Changing a minibinder against a Fusarium transcription factor

The target is a transcription factor, or possibly one domain of it, from the Fusarium incarnatum-equiseti species complex: MSIFLRISHGQFVPQDPSIDELYDLTVLSIFYDGTGILEPWIQRWVPSVEDKARATEEAMVKGLWIGWEFGRKDTFARIARRLLMESRGSEYPDIQTPPEIIEQILAIHISTIQALLDVIGQLISHLLVVDERPRWCRHAEWMGPHRCESMILGSITFCLARAGLWPLPKAEDVRDSIVGLHRKLKGLVIHDI

The starting binder has 63 residues: MKIISGSSLSRKVFIKILKKLKKVKDILKLKMRKFFKNVQSSSNGDFDPFSDEELDEFLKEFS

Computed backbone of the complex, before any changes:
């Protein structure tokens, strides 16, 4: 029997509901316009929502909705920030979410992932200057054109391939979070002659 | 054949990458500020607007 029905009849209510139970309760309370009936228990449950939401990305999406429905600005904001930084771009179409919020989070994720990839893509494009004199190793022109650029390019592409990023993917195909991809790019090992 | 040190060039490439990553961080901050300001319009009055100080606190991860 749902927690909502037990509260509405003055019955015993569990002290520590799961993230799924809290989510289901918020969905039911909208359907029955009953959020006010939950108010005496909301203060008790809210402190645990953020920690319970950390378990999975799905739980973070549910926690985002719970924070929204309970009207808790700071809880919502902390979960939204975590989703923005740690989401891997998955969609959860069956989870109730605030209007347009998940779409905005996903849009920021995709555009930021693309911007991170473009950092490396622009560098690669600059290194692929086959018909010009060396831009990076002018002191080594006597060895032939593009020697240093070739070494740097080889180092970058090998490191990208080891990280699963070669060829450079489209942002929509990347399964890293913004934080994860940023860390991978800072960790690239670059060699030259 | 003389091997010319590459440590300076590798450092220059790494610094260039770091500068561009910082620019991406700055753009992300702007997008996140816009997101949290837009949350108020979607809330039906459930939330107070986020102040600039609150947004700066949320964005510390890239500071």
């Amino acid at each position: 029997m749902s927690i909502f029905l037990r509260i509405s009849h003055g019955q015993f209510v569990p002290q520590d509901p799961s993230i799924d139970e809290l989510y289901d309760l918020t969905v039911l309370s909208i359907f029955y316009d009953g959020t006010g009936i939950l108010e005496p228990w909301i203060q008790r449950w809210v402190p645990s929502v953020e920690d319970k939401a950390r378990a999975t990305e799905e739980a973070m999406v549910k926690g985002l909705w719970i924070g929204w429905e309970f009207g808790r600005k700071d809880t919502f904001a902390r979960i939204a920030r975590r989703l923005l930084m740690e989401s891997r771009g998955s969609e959860y179409p069956d989870i109730q979410t605030p209007p347009e919020i998940i779409e905005q989070i996903l849009a920021i994720h995709i555009s930021t992932i693309q911007a991170l990839l473009d950092v490396i893509g622009q560098l690669i494009s600059h290194l692929l200057v086959v018909d010009e004199r060396p831009r990076w190793c002018r002191h080594a022109e006597w060895m032939g054109p593009h020697r240093c650029e070739s070494m740097i390019l080889g180092s970058i592409t090998f490191c990208l391939a080891r990280a699963g990023l070669w060829p450079l993917p489209k942002a929509e195909d990347v399964r890293d979070s913004i934080v994860g991809l940023h860390r991978k790019l800072k960790g690239l090992v670059i060699h030259d002659i | 054949m003389k091997i010319i040190s590459g440590s300076s060039l590798s450092r220059k490439v790494f610094i260039k990458i770091l500068k561009k990553l910082k620019k991406v961080k700055d753009i992300l901050k702007l997008k996140m500020r816009k997101f949290f300001k837009n949350v108020q319009s979607s809330s039906n009055g459930d939330f107070d607007p986020f102040s600039d100080e609150e947004l700066d606190e949320f964005l510390k991860e890239f500071s």

The binder's long first helix lies along a largely hydrophobic stretch of the target, from Trp136 past Val119 and Ile108 to Phe76. A loop then passes the target's Trp68 and Lys73, and a second helix reaches its Arg81 and Met85. All structures and outcomes here are computer predictions, with nothing measured in a lab. Each round makes its changes together on the running best, initially the starting binder.

1. The first changes are I4S, G6F and K20Y. Ile4 rests on the target's His139 and Ala140, Gly6 has no steady partner, and Lys20 lies against target Val119 while hydrogen-bonding to Gln122. The prediction is a large regression, so the starting binder stays. The pose shifts: Ser4 and Phe6 meet target Glu69, and Tyr20 meets Arg81. The new ring at position 6 may encourage this other arrangement, but its effect is not isolated.

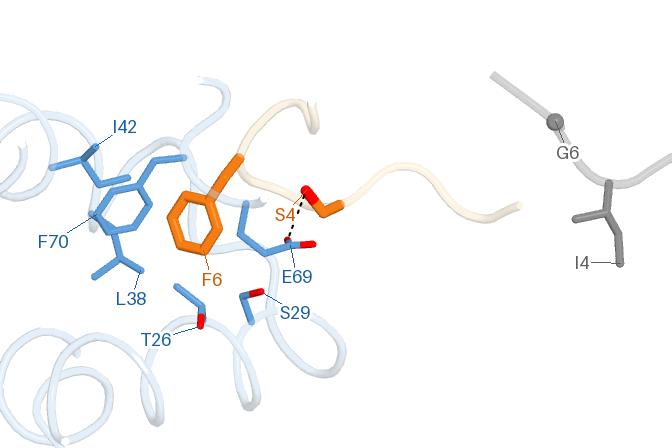
G6F and I4S near target Leu38, Ile42, Glu69 and Phe70, with the old binder overlaid on the new pose, old side chains gray, new ones orange and target residues blue. Throughout, dashed lines are the polar contacts of just the one model drawn; the text goes by what most predictions agree on, which may be fewer bonds.

2. Next come L28I, F36N and F50E. Leu28 touches the target's Thr112 and Ile178, Phe36 its Ala77 and Ala80, and Phe50 its Lys73 and Ala77. The modelled grip is far looser, and the variant is dropped. It has no reliable placement, so new contacts cannot be read. Replacing rings with polar groups plausibly leaves the target's alanine patch poorly covered.

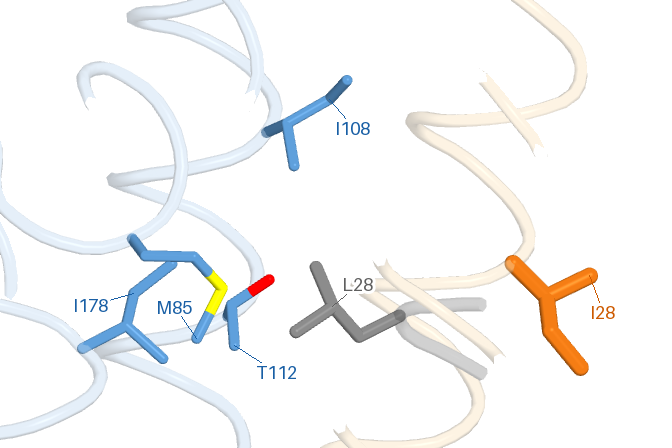
L28I, overlaid on the earlier pose, near target Met85, Ile108, Thr112 and Ile178.

3. This round tries V13S, F35H and F36L. Val13 meets target Leu123 and Trp136. Phe35 nestles among the target's Ala80, Leu84, Ile101, Gln104, Ile105 and Ile108, with Phe36 alongside. The binder is predicted to bind much worse, and the changes are discarded. It settles elsewhere, with Ser13 at target Lys73, His35 at Lys186 and Leu36 at Val119. Polar histidine probably suits the greasy pocket poorly, though the other changes may contribute.

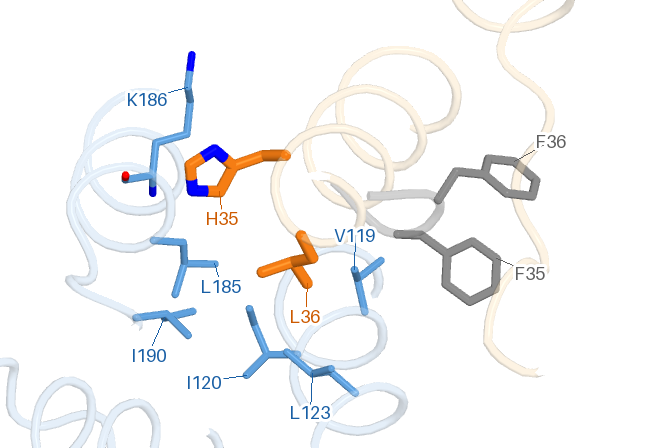
F35H and F36L near target Val119, Ile120, Leu123 and Lys186, with the old binder overlaid on the new pose.

4. The changes are S42K, D46K and F50Y. Ser42 only grazes target Trp68 and Asp46 grazes Gly71, while Phe50 covers Lys73 and Ala77. Together they boost predicted affinity, and this becomes the running best. Lys42 forms a salt bridge with target Glu100, and Lys46 with Glu69. Tyr50 keeps the ring's packing and adds a hydrogen bond to the backbone of target Lys73. Matching nearby acidic residues is a likely benefit, but no single change can take the credit.

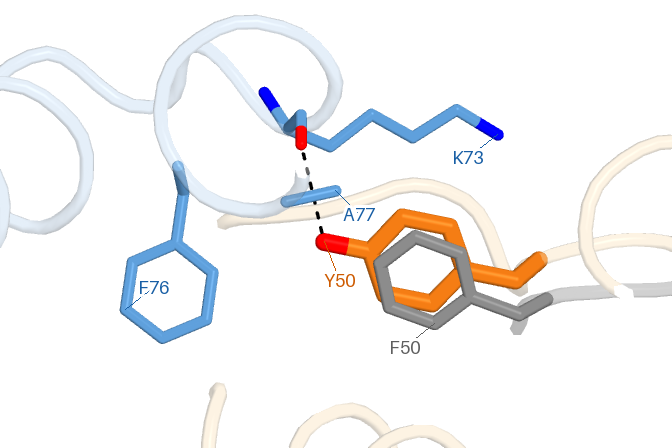
F50Y beside target Lys73, Phe76 and Ala77.

5. Now come V13A, E54H and F62W. Val13 touches target Trp136, Glu54 pairs with Lys73 but sits near the like-charged Asp74, and Phe62 lies on Arg81 and Met85. The computed result matches the running best, which stays. Ala13 still reaches target Trp136 and Trp62 keeps Met85, while His54 has no lasting partner. Losing both an attraction and a repulsion at position 54 may even out.

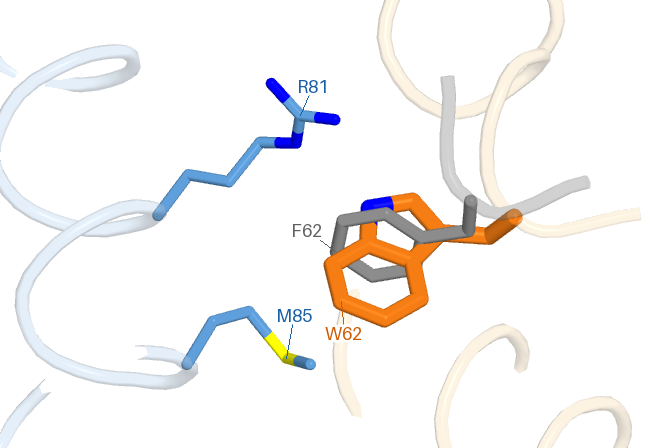
F62W beside target Arg81 and Met85.

6. This round makes S10F, L28Y and E61Y. Ser10 brushes target Ile193, Leu28 rests on Thr112 and Ile178, and Glu61 forms a salt bridge with Arg81. The predicted grip is no tighter or looser, so nothing is kept. Phe10 reaches target Ile152, and Tyr28 adds Ile108 and a hydrogen bond to the Leu84 backbone. Tyr61 hardly meets Arg81, so the lost charge pair may offset these gains.

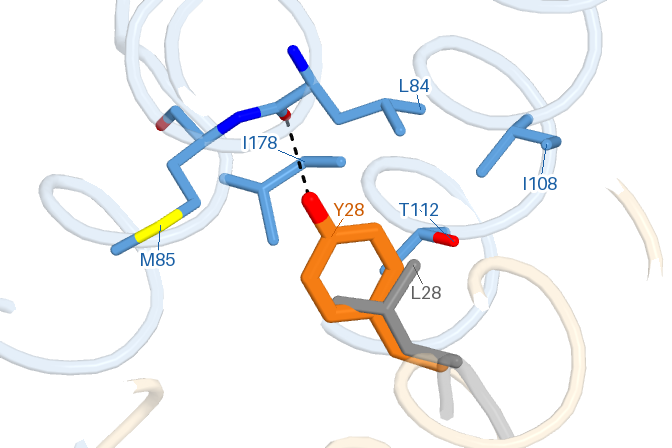
L28Y among target Leu84, Met85, Ile108, Thr112 and Ile178.

7. Next are M1A, L9F and F14P. Met1 is now free of the target, Leu9 sits against its Trp136, Cys137, Cys148 and Ile152, and Phe14 against its Val189 and Ile190. Binding is expected to be about the same, and the running best stands. Ala1 makes backbone hydrogen bonds to target Leu185 and Lys186, Phe9 holds most of leucine's contacts, and Pro14 loses touch. Proline usually disrupts helices, so this end may be forgiving.

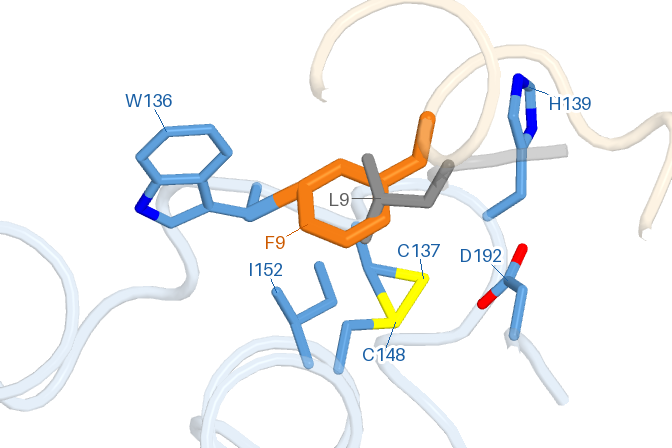
L9F beside target Trp136, Cys137, Cys148 and Ile152.

8. The changes are L9K, L18I and F62H. Leu9 occupies the patch by target Trp136, Leu18 touches Lys186, and Phe62 covers Arg81 and Met85. The set spares predicted affinity but is not adopted. Ile18 adds target Val189 and Ile190, while Lys9 and His62 disengage and the binder's Glu61 loses its salt bridge. Contacts near the binder's ends seem dispensable, unless Ile18 compensates.

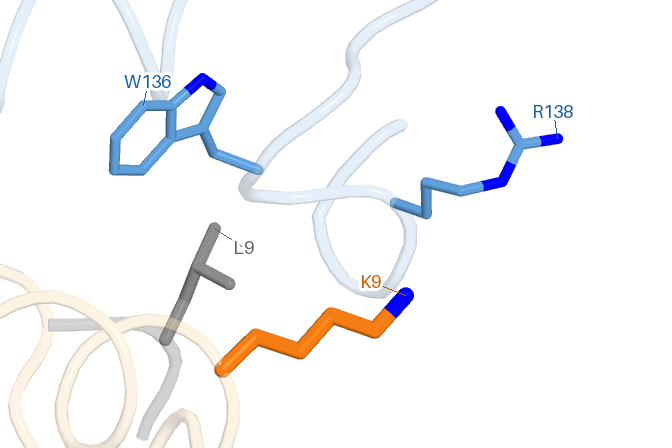
L9K near target Trp136 and Arg138, with the old binder overlaid on the new pose.

9. This round tries L21Q, K31F and F58W. Leu21 lies against target Val119, Leu185 and Lys186, Lys31 hydrogen-bonds to Ser111, and Phe58 rests on Ala77 and Arg78. The model shows a large regression, and the variant is set aside. Gln21 scarcely reaches target Val119, Phe31 trades the hydrogen bond for contact with Ile108, and Trp58 keeps the old partners. Lost hydrophobic packing at 21 and lost hydrogen bonding at 31 are the likelier causes.

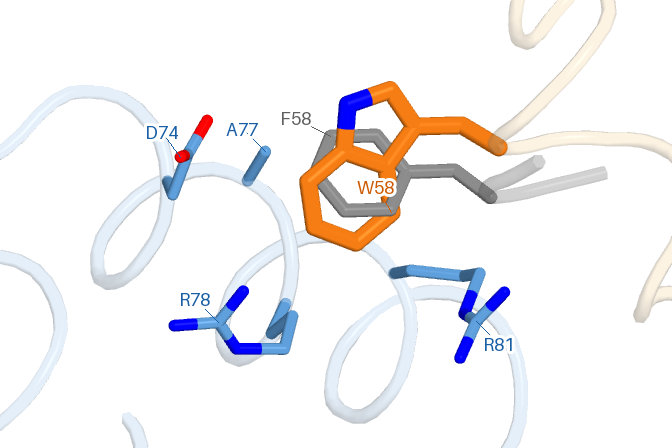
F58W beside target Asp74, Ala77, Arg78 and Arg81.

10. Now come L9F, R11G and F47L. Leu9 adjoins target Trp136, Arg11 has no steady partner, and Phe47 spans Trp68, Gly71, Arg72, Lys73 and Phe76. The modelled grip is about as tight as before, leaving the running best in place. Phe9 keeps most contacts, Gly11 stays free, and Leu47 loses only target Arg72. Leucine apparently supplies enough hydrophobic surface here.

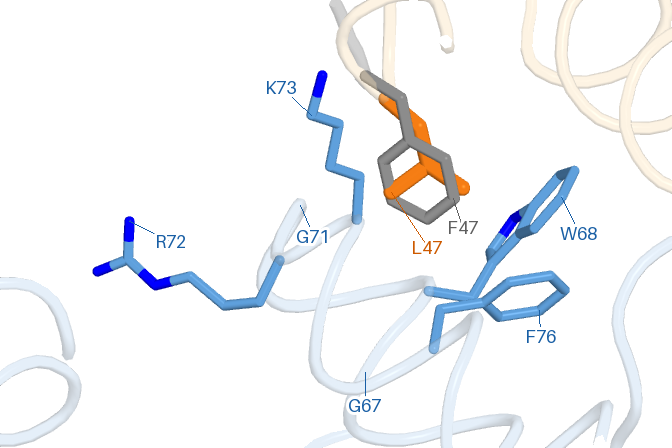
F47L beside target Trp68, Gly71, Arg72, Lys73 and Phe76.

11. The changes are S10A, K25F and F58Y. Ser10 skims target Ile193, Lys25 leans on His182, and Phe58 lies on Ala77 and Arg78. This binder is predicted to bind better and becomes the running best. Ala10 meets target Ile190, Phe25 spans Met85, Ile178 and His182, and Tyr58 moves onto Arg81 and Met85. Better coverage around Met85 may explain the gain, and alanine also favors a helix, but these effects cannot be separated.

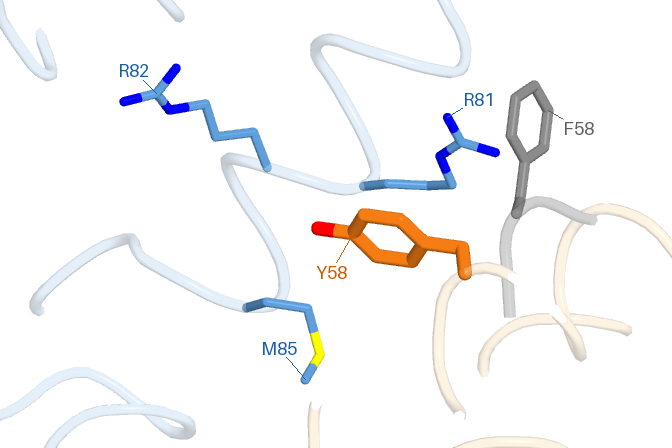
F58Y near target Arg81, Arg82 and Met85, with the old binder overlaid on the new pose.

12. Next are L21W, K46V and F47W. Leu21 touches target Val119, His182 and Leu185, Lys46 now hydrogen-bonds to the Trp68 backbone, and Phe47 covers Trp68 and its neighbors. The combination compromises predicted affinity and is dropped. Trp21 gains contacts, including target Leu116 and Ile120, but Val46 and Trp47 both leave Trp68, and the binder's Phe25 loses target Met85. The larger rings may displace neighbors, so added contacts need not mean a better fit.

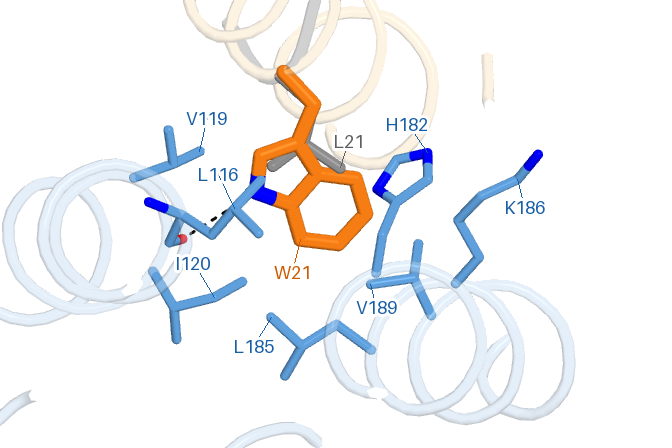
L21W among target Leu116, Val119, Ile120, His182 and Leu185.

13. This round makes L9A, L21I and E61D. Leu9 meets target Trp136, Cys148 and Ile152, Leu21 sits by Val119 and Leu185, and Glu61 now lacks a steady partner. The prediction is essentially level with the running best, which remains. Ala9 touches just target Cys137, Ile21 rests on Leu116 and Leu185, and Asp61 stays free. Isoleucine probably serves at 21 because it preserves leucine's size and hydrophobicity.

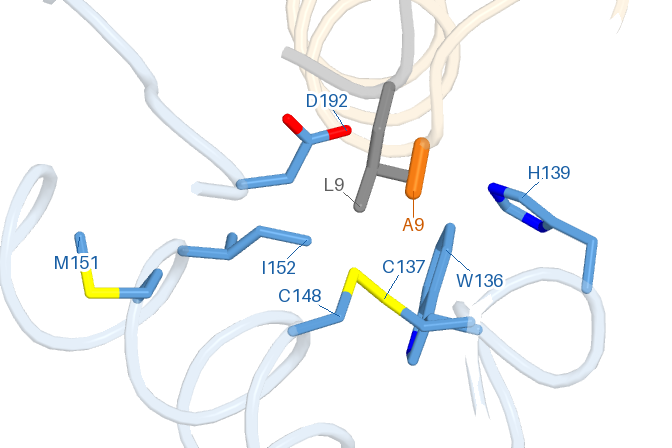
L9A near target Trp136, Cys137, Cys148 and Ile152.

14. The changes are I3K, M32F and F62I. Ile3 makes no lasting contact, Met32 lies on target Arg81 and Leu84, and Phe62 touches Met85, Val179 and, through a backbone hydrogen bond, His182. The computed grip is much the same, and none is carried forward. Lys3 stays free, Phe32 adds target Ala80, and Ile62 sits on Arg81 and Met85. Both contact sites seem to accept different hydrophobic shapes.

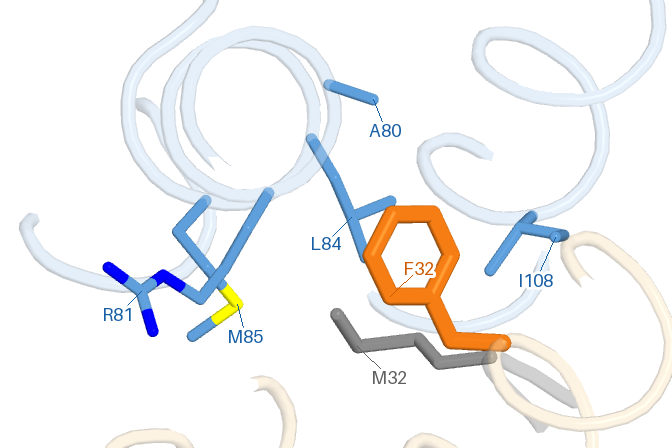
M32F beside target Ala80, Arg81, Leu84 and Met85.

15. Now come L28I, K31R and K42R. Leu28 touches target Met85 and Thr112, Lys31 meets Ile108 and Ser111, and Lys42 pairs with Glu100. The binder is expected to bind worse, so the running best holds. Arg31 keeps lysine's contacts, but Ile28 loses target Met85, and Arg42 only brushes Glu100, without a salt bridge. Either loss could matter, suggesting that shape counts even when charge and hydrophobicity are conserved.

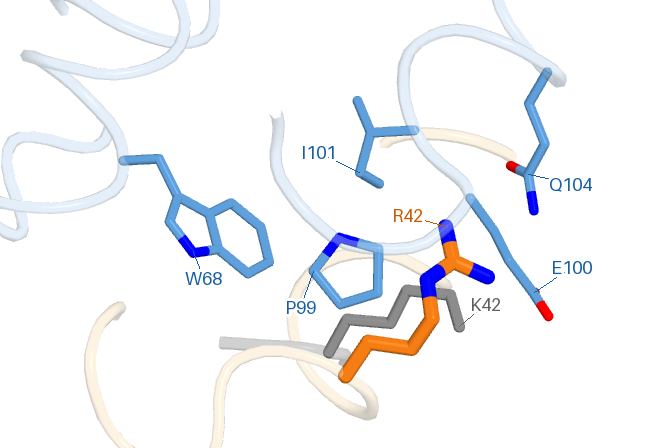
K42R near target Trp68, Pro99, Glu100, Ile101 and Gln104.

16. This round tries I3N, S7G and F36L. Ile3 is unengaged, Ser7 makes a backbone hydrogen bond to target Asp192, and Phe36 covers Ala77, Ala80 and Arg81. The changes leave predicted affinity about level and are not kept. Asn3 hydrogen-bonds to the backbone at target Lys186 and Ile190, Gly7 retains the Asp192 bond, and Leu36 holds only Ala77. This tolerance suggests F36L was not the main problem in round 3, although the background differs.

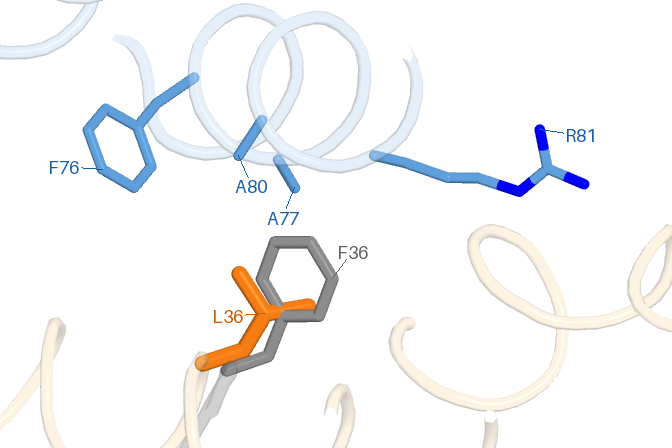
F36L beside target Phe76, Ala77, Ala80 and Arg81.

The best design overall comes from round 11 and carries S10A, K25F, S42K, D46K, F50Y and F58Y. It has a confidently modelled interface and is predicted to bind better than the start: MKIISGSSLARKVFIKILKKLKKVFDILKLKMRKFFKNVQSKSNGKFDPYSDEELDEYLKEFS

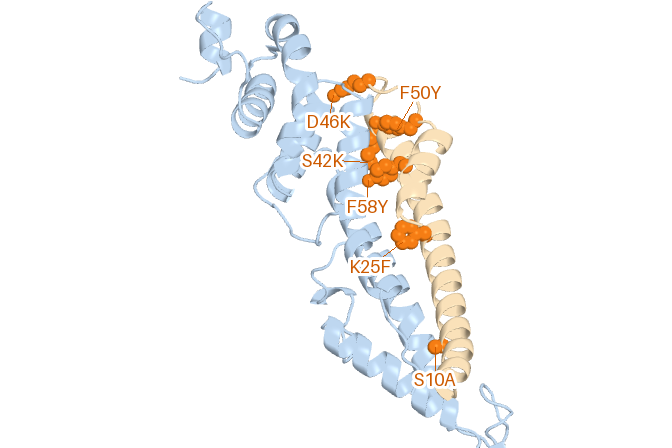
The final complex, with the target pale blue, the binder pale orange and side chains that differ from the start as orange spheres.

The predictions favor a continuous hydrophobic face on the binder's long helix, though every lesson comes from grouped changes. That means leucine or isoleucine at 21 near target Leu185, Phe25 and Leu28 by target Met85, hydrophobic residues at 32 and 36, and Phe35 in the pocket lined by target Ile101, Ile105 and Ile108. Around this face they favor a hydrogen-bond donor at 31 for target Ser111, and lysines at 42 and 46 near target Glu100, Trp68 and Glu69. Phenylalanine or leucine suits 47, while Tyr50 meets target Lys73 and Tyr58 covers target Arg81 and Met85. Positions 9 and 62 are permissive.

The predictions argue against polar residues at 21, 35 or 36, and against glutamate at 50. They also suggest caution with tryptophan at 21 or 47, isoleucine at 28, arginine at 42 and new rings at 6, 20 or 31, each seen only in variants that fared worse.